The target is an S1 RNA-binding domain-containing protein from Pseudomonadota.

Target sequence: MELFGEHCSHCSRRADEATRDVESWLKCEFMVDKVGQEFTGVVSSVTSFGLFVELDKVFIDGLIHVTALGDDYYHFDASKHRLLGERTNKSFRLGDSLKVQVVKVNLDDKKIDLALVGAEQKKKVVSKRFKRKQR

Starting minibinder: NHDDDDDREERRRRRKIILSLLPKLFRYIREGKDKKKAWEVFYDLKKEYKKMGSKRAEEILYIAEHLIKKLN

This is the structural model for those sequences.
């Protein structure tokens, strides 16, 4: 704990935080009118509470909460950096390519919520047509 | 060393300018009332960000440009 550097570090850290806050806000503002749109992205981080996905072309991160991955219980496997569904054995791993839909942008929290395209709820209209055809 | 001190001072100067420009850009974009001013701040910011050469700076410029284009 260095007294000289502490003051300079404090000013520098506040400046970095202010810059990051503005940048995060700009990213969220960019995404507000894209709610409902689909993007491709890459899983940038796997956690016990969900998948962080970096959207292609815009390089903005969003979160797919674990409860939005489908009708299953997803177990976080830290050794393999994945979420694994107990019933379906479906897995989501760091680096996976996913198709996602922007669900919600929270400007106050600067958070973007995503949904996985193809989760059970996602294909209601398609499910009506596909249920009778069955693939 | 003189070169090291100049480099450090230049980075500090550039950061100070960016700290002034980013909030201004944010306000012009959010208010949406003066597209010309938004572009003026954007190009000032772009000049400083080009000197950094960082991917983060390029991403922010891309986003800001898109947002300004949507103003009336």

The structures and binding effects described here are computed predictions, not experimental measurements.

Q: What does R12E do to the starting design?

A: Predicted binding is essentially unchanged. Arg12, in the binder's first helix, has no steady target contact, and Glu12 only grazes the target's Ser12, so the charge here seems to matter little. The starting design remains the reference, the best design so far, on which each round builds.

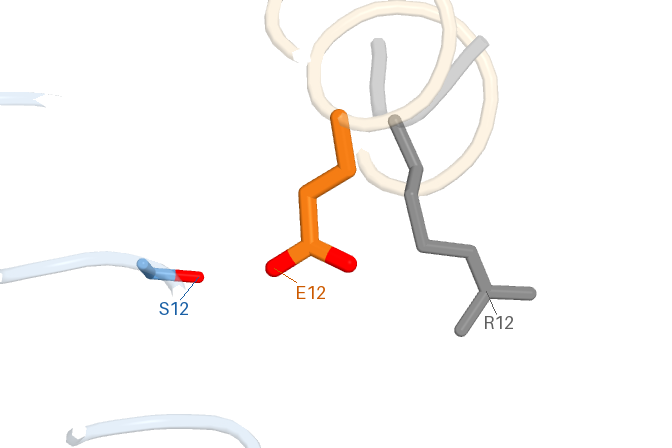
R12E near the target's Ser12, with the old side chain gray, the new one orange and target residues blue. The close-ups each come from a single predicted structure, whose polar contacts are dashed; some don't hold up in repeat predictions, and the text doesn't count them.

Q: What about I18K+F26K, both in helix 1?

A: This variant is predicted to bind better and becomes the reference. Lys18 lies against the target's Ala18, where Ile18 had no lasting contact. Phe26 rested on the target's Val22 and Trp25, while Lys26 keeps only Trp25. The pose shifts, the binder's Arg15 loses its salt bridge to the target's Asp16, and its Arg56 nears the target's like-charged Lys27. Lysines may suit this acidic target helix, but neither substitution can be credited alone.

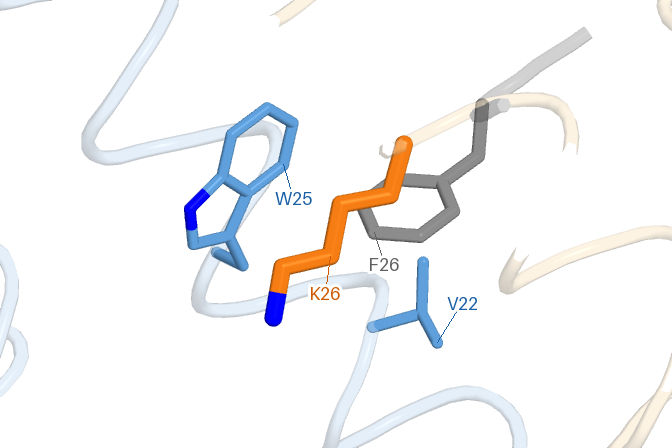
F26K with the target's Val22 and Trp25.

Q: How does L25H fare in helix 1?

A: Predicted binding is sharply reduced, and the variant finds no reliable pose. Leu25 only brushes the target's Leu26, so direct contact hardly explains the loss. A polar histidine may disturb the binder's own packing.

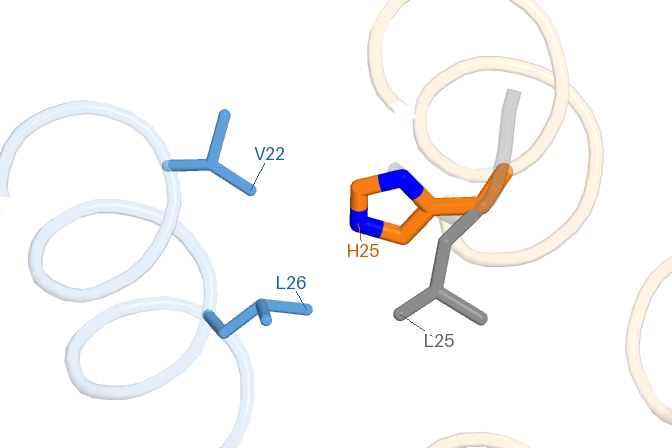
L25H, laid onto the earlier pose, with the target's Val22 and Leu26.

Q: What happens with R56F+L67F in helix 3?

A: The variant is expected to be a much weaker binder, and its placement is uncertain. In the reference, Arg56 forms a salt bridge with the target's Glu23, and Leu67 sits against the target's Leu26 and Glu29. Losing the charge, adding a bulky ring at 67, or both could be responsible.

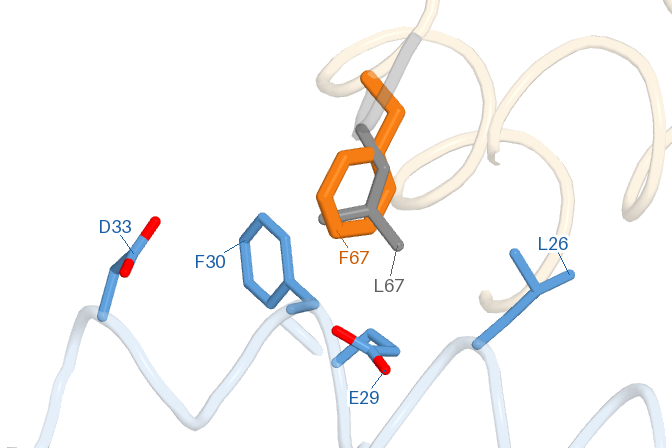
L67F with the target's Leu26, Glu29, Phe30 and Asp33.

Q: What comes of L22M+K26W?

A: The pair is predicted to bind worse. Met22 keeps the target's Val22 but loses Leu22's contact with Thr19. Trp26 covers the target's Val22 as well as Trp25, and the pose shifts. The extra aromatic surface brings no net benefit in this combination.

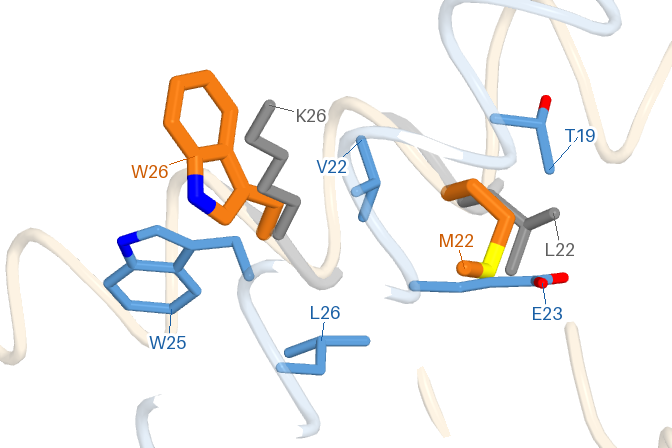
L22M+K26W with the target's Thr19, Val22, Glu23, Trp25 and Leu26, the old binder laid onto the new pose.

Q: What is the effect of E10L, early in helix 1?

A: Predicted binding stays about the same, and the reference stands. Although the pose moves, neither Glu10 nor Leu10 holds any contact with the target.

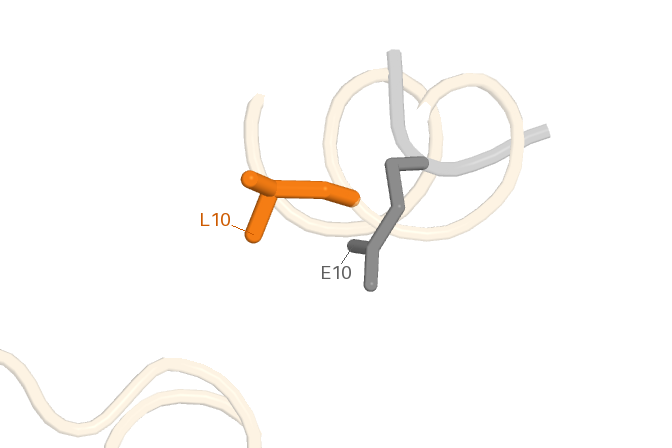
E10L, the old binder laid onto the new pose, with no target residue close enough to draw.

Q: And D7M+E10Y+R14F, along the same stretch?

A: Predicted binding is reduced. None of the original residues steadily touches the target. In a shifted pose, Met7 skims the target's Cys8, Tyr10 finds no partner, and Phe14 lies on the target's Ala15 and Asp16. The binder's Arg56 also leaves the target's Lys27. These contacts do not explain the decline, though trading three charges for hydrophobic groups may suit this exposed stretch poorly.

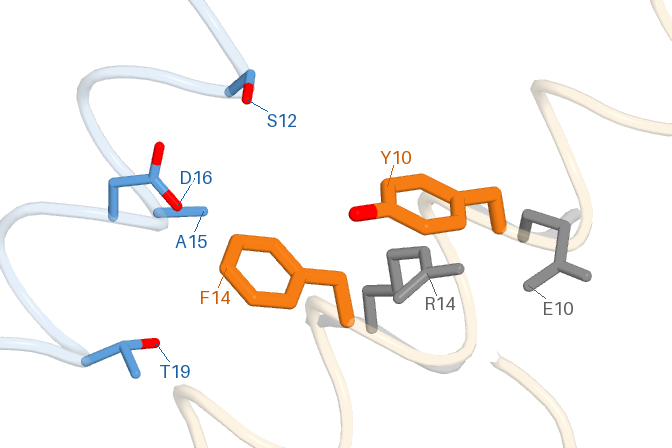
R14F+E10Y with the target's Ser12, Ala15, Asp16 and Thr19, the old binder laid onto the new pose.

Q: What does E59S do in helix 3?

A: It is expected to make a stronger binder and is carried into the reference. Glu59 lay against the target's Phe59, whereas Ser59, in an adjusted pose, meets both Val58 and Phe59. A small, uncharged side chain probably fits this hydrophobic patch more comfortably than a carboxylate.

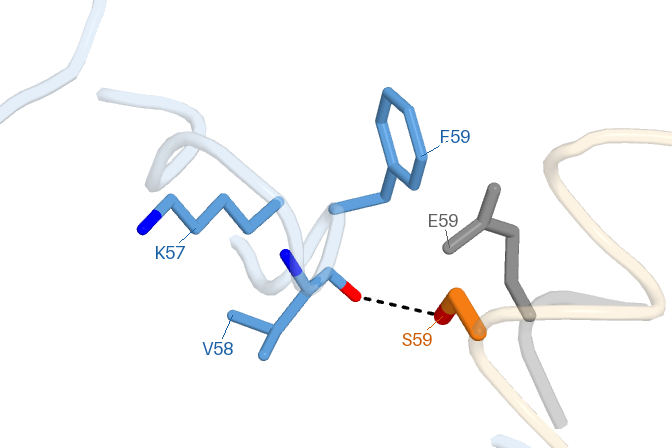
E59S with the target's Lys57, Val58 and Phe59.

Q: How does I29K turn out in helix 1?

A: It is predicted to bind far worse. Like Ile29, Lys29 touches the target's Trp25, and it adds a salt bridge to the target's Glu29. Elsewhere, the binder's Arg15 and Arg56 gain salt bridges and Lys18 switches acidic partners, but its Lys26 loses the target's Val22 and its Arg30 loses Trp25. New charge pairs apparently cannot make up for disturbed hydrophobic packing.

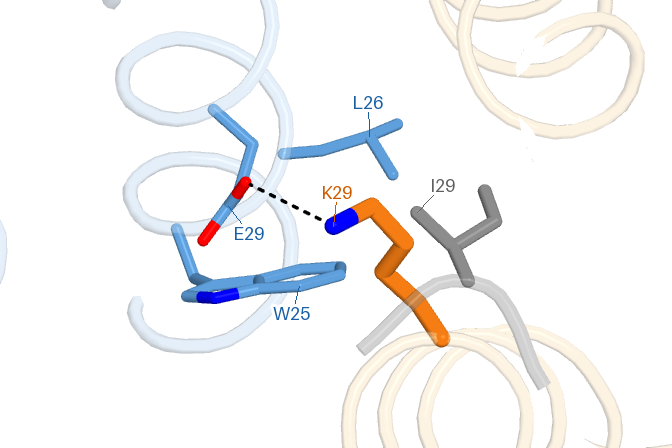
I29K with the target's Trp25, Leu26 and Glu29.

Q: What follows from K26L?

A: Predicted binding is reduced. In the current reference, Lys26 lies along the target's Val22 and Trp25 and forms a salt bridge with Asp21. Leu26 keeps the packing but not the bridge, and the binder's Ile29 slips off Trp25. Lysine's value may lie in combining a hydrocarbon stem with a charged tip.

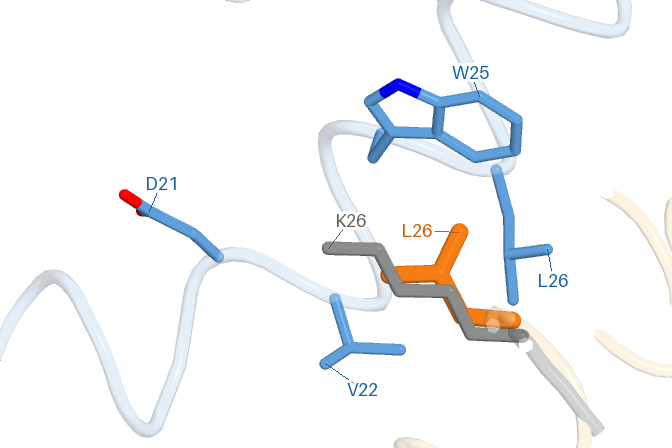
K26L with the target's Asp21, Val22, Trp25 and Leu26.

Q: What about L67M?

A: The variant is expected to be a weaker binder. Leu67 contacts the target's Leu26 and Glu29, while Met67 contacts Glu29 and Phe30. That exchange is not an obvious loss, but a longer, more flexible side chain may fit less snugly.

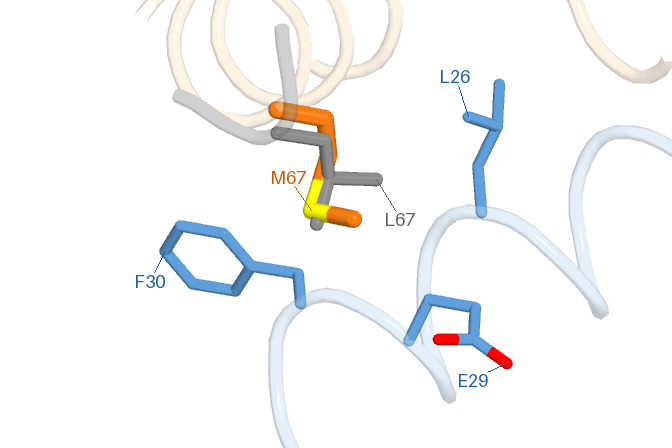
L67M with the target's Leu26, Glu29 and Phe30.

Q: What does H66S do in helix 3?

A: Predicted binding holds about level, so His66 stays. Ser66 still touches the target's Phe30 but lacks histidine's hydrogen bond to Lys34, suggesting that this bond adds little. The binder's Arg56 swaps the target's Glu23 for Glu54, and its Lys70 approaches the target's Lys34.

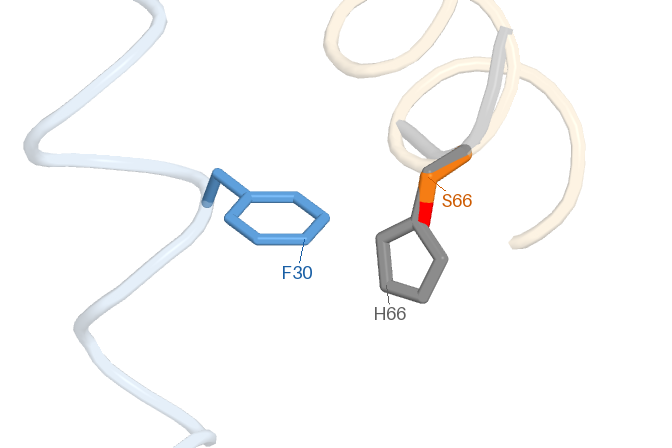
H66S with the target's Phe30, the old binder laid onto the new pose.

Q: How does L22K compare?

A: It is predicted to bind about as well as the reference and is not kept. Leu22 now rests on the target's Val22, while Lys22 spans Thr19, Val22 and Glu23, forming a salt bridge with the last. The cost of partly burying a charge may cancel that gain.

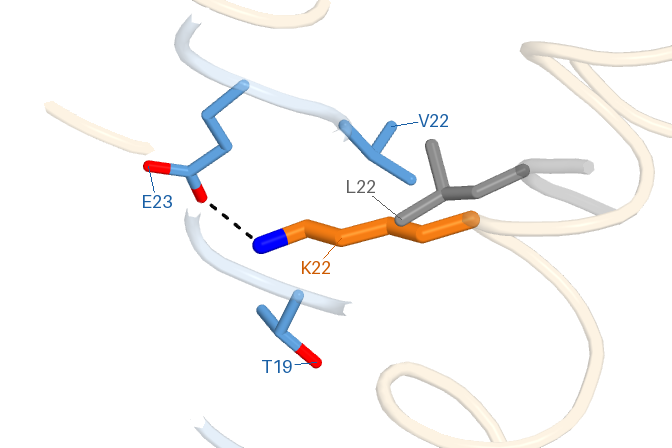
L22K with the target's Thr19, Val22 and Glu23.

Q: What happens with K26Y+I60N+K70N?

A: Predicted binding is greatly reduced. Tyr26 keeps the target's Val22 and Trp25 but loses the bridge to Asp21. In helix 3, Asn60 hydrogen-bonds to the target's Glu23 in place of Ile60's packing, and Asn70 scarcely reaches the target's Asp33, which paired with Lys70. Added packing by the binder's Ile63, His66 and Leu67 does not compensate. The two lost salt bridges are plausible causes, though their shares are unknown.

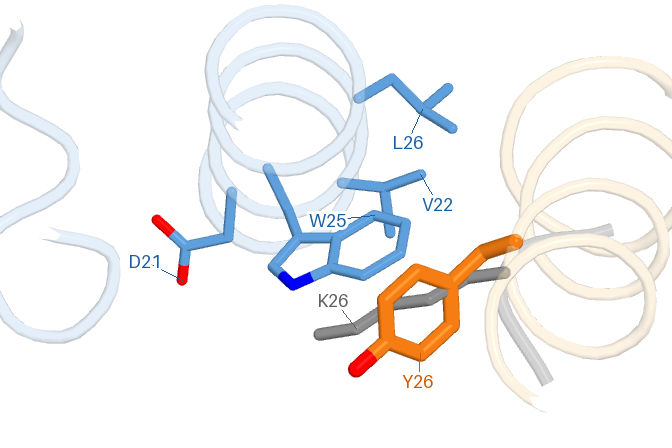
K26Y with the target's Asp21, Val22, Trp25 and Leu26.

Q: And K26L+K55R+I60V?

A: This combination is predicted to bind much worse. Leu26 again forfeits the target's Asp21. In helix 3, Arg55 only grazes the target's Phe59, on which Lys55 rested, while Val60 retains contact with the target's Glu23. The drop exceeds that of K26L alone, so one or both of the other substitutions probably add to it.

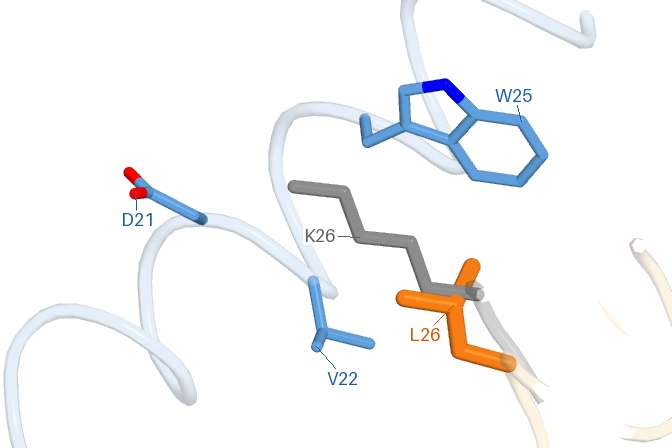
K26L with the target's Asp21, Val22 and Trp25.

Q: What is the effect of H66Y?

A: Predicted binding is improved, and Tyr66 joins the reference. It preserves histidine's contact with the target's Phe30 and hydrogen bond to Lys34, and adds a hydrogen bond to Asp33. The binder's Tyr49, in helix 2, now bonds to the target's Glu23, while its Arg56 leaves Glu23 for the target's Glu54 and Phe59. Tyrosine's longer reach may explain the gain, since Arg56 made a similar salt-bridge swap with Ser66 to no benefit.

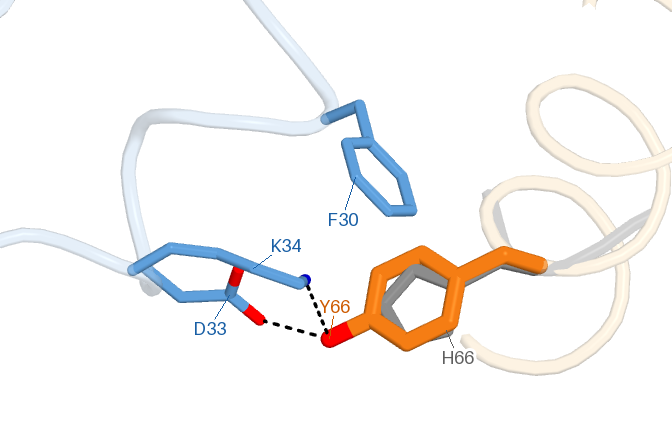
H66Y with the target's Phe30, Asp33 and Lys34.

Q: What comes of L19R+Y66S?

A: A weaker binder is expected. Arg19, in helix 1, touches the target's Ala15, whereas Leu19 has no steady partner in this reference. Ser66 keeps the target's Phe30 but gives up both hydrogen bonds. The binder's Tyr49 loses the target's Glu23, and its Lys70 nears the target's Lys34. Since serine matched histidine and tyrosine surpassed it, losing Tyr66 could be enough to explain this.

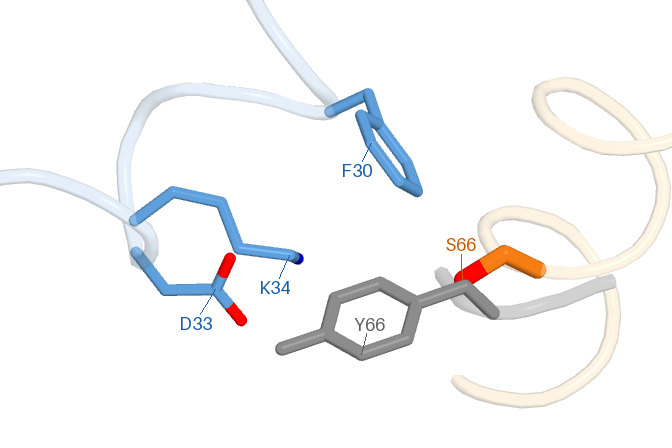
Y66S with the target's Phe30, Asp33 and Lys34.

Q: How does R15K+P23L+L67V fare?

A: It is predicted to bind better and becomes the reference. In helix 1, Arg15 and Pro23 had no steady contacts. Lys15 hydrogen-bonds to the target's Ser12 and forms a salt bridge with Asp16, while Leu23 only brushes the target's Val22, though removing proline may steady the helix. Val67 trades the target's Leu26 for Phe30 and keeps Glu29, as the less favorable Met67 did, so that trade is unlikely to explain the gain by itself. The binder's Leu19 takes over the target's Ala15 from Lys18 and adds Ala18, and its Ile63 gains the target's Lys27. No substitution can be singled out.

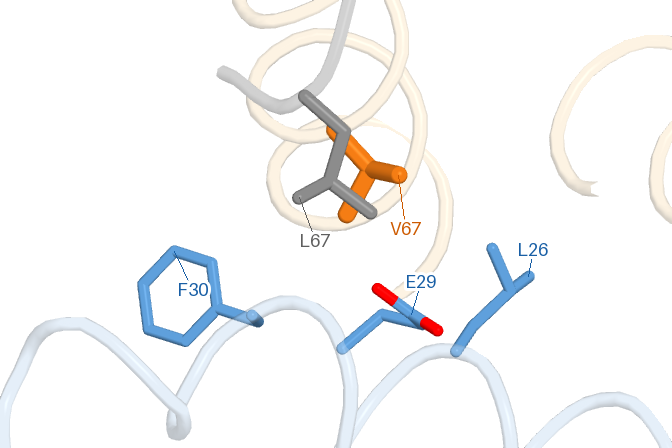
L67V with the target's Leu26, Glu29 and Phe30.

Q: What does R8L+Y62K do?

A: Predicted binding shows no real change, and the reference is retained. Neither Arg8 nor Leu8 engages the target. In helix 3, Lys62 loses Tyr62's contact with the target's Phe30, which seems dispensable, perhaps because neighboring binder residues also cover that ring.

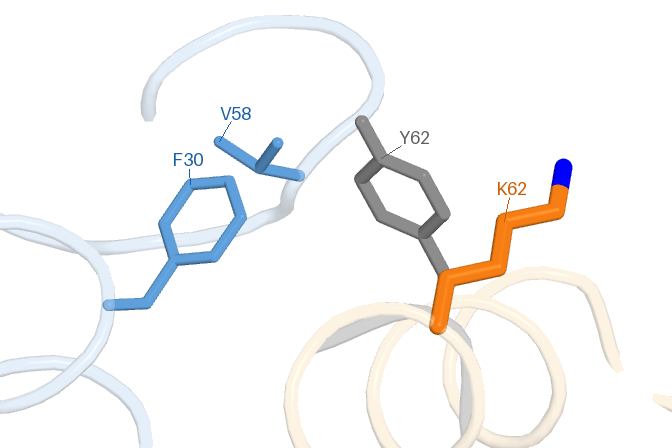
Y62K with the target's Phe30 and Val58.

Q: Which design is best overall?

A: The design carrying R15K+I18K+P23L+F26K+E59S+H66Y+L67V is predicted to bind far better than the start, with a confidently modelled interface.

Final sequence: NHDDDDDREERRRRKKIKLSLLLKLKRYIREGKDKKKAWEVFYDLKKEYKKMGSKRAESILYIAEYVIKKLN

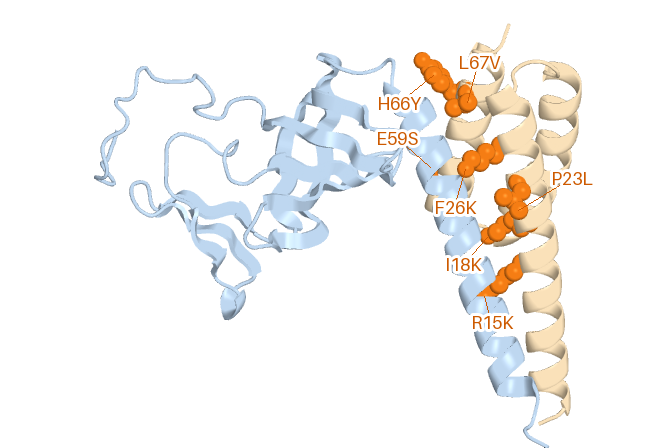
The final complex, with the target pale blue, the binder pale orange and side chains that differ from the start as orange spheres.

Q: What does this target want from a binder?

A: The predictions favor hydrophobic packing along the target helix that carries Val22, Trp25, Leu26 and Phe30, with polar partners at its edges. From binder helix 1, Leu19 covers the target's Ala15 and Ala18, Leu22 covers Thr19 and Val22, and Lys26, Ile29 and Arg30 gather around Trp25. Position 29 favors isoleucine over lysine. Position 26 favors lysine over leucine, although its bridge to the target's Asp21 is not seen in the final model.

From binder helix 3, Ile60, Ile63, Ala64 and Val67 supply compact hydrophobic surfaces, and a small, neutral Ser59 suits the target's Val58 and Phe59. Tyr66 is favored for reaching the target's Phe30, Asp33 and Lys34 together. Around the rim, the binder's Lys15, Arg56 and Lys70 pair with the target's Asp16, Glu54 and Asp33, and its Tyr49 bonds to Glu23.

The predictions argue against histidine at binder position 25 and methionine at 67, and against combinations that strip the rim's positive charges or load the start of helix 1 with hydrophobic residues. An added salt bridge is no guarantee of better predicted binding, especially when it displaces existing packing.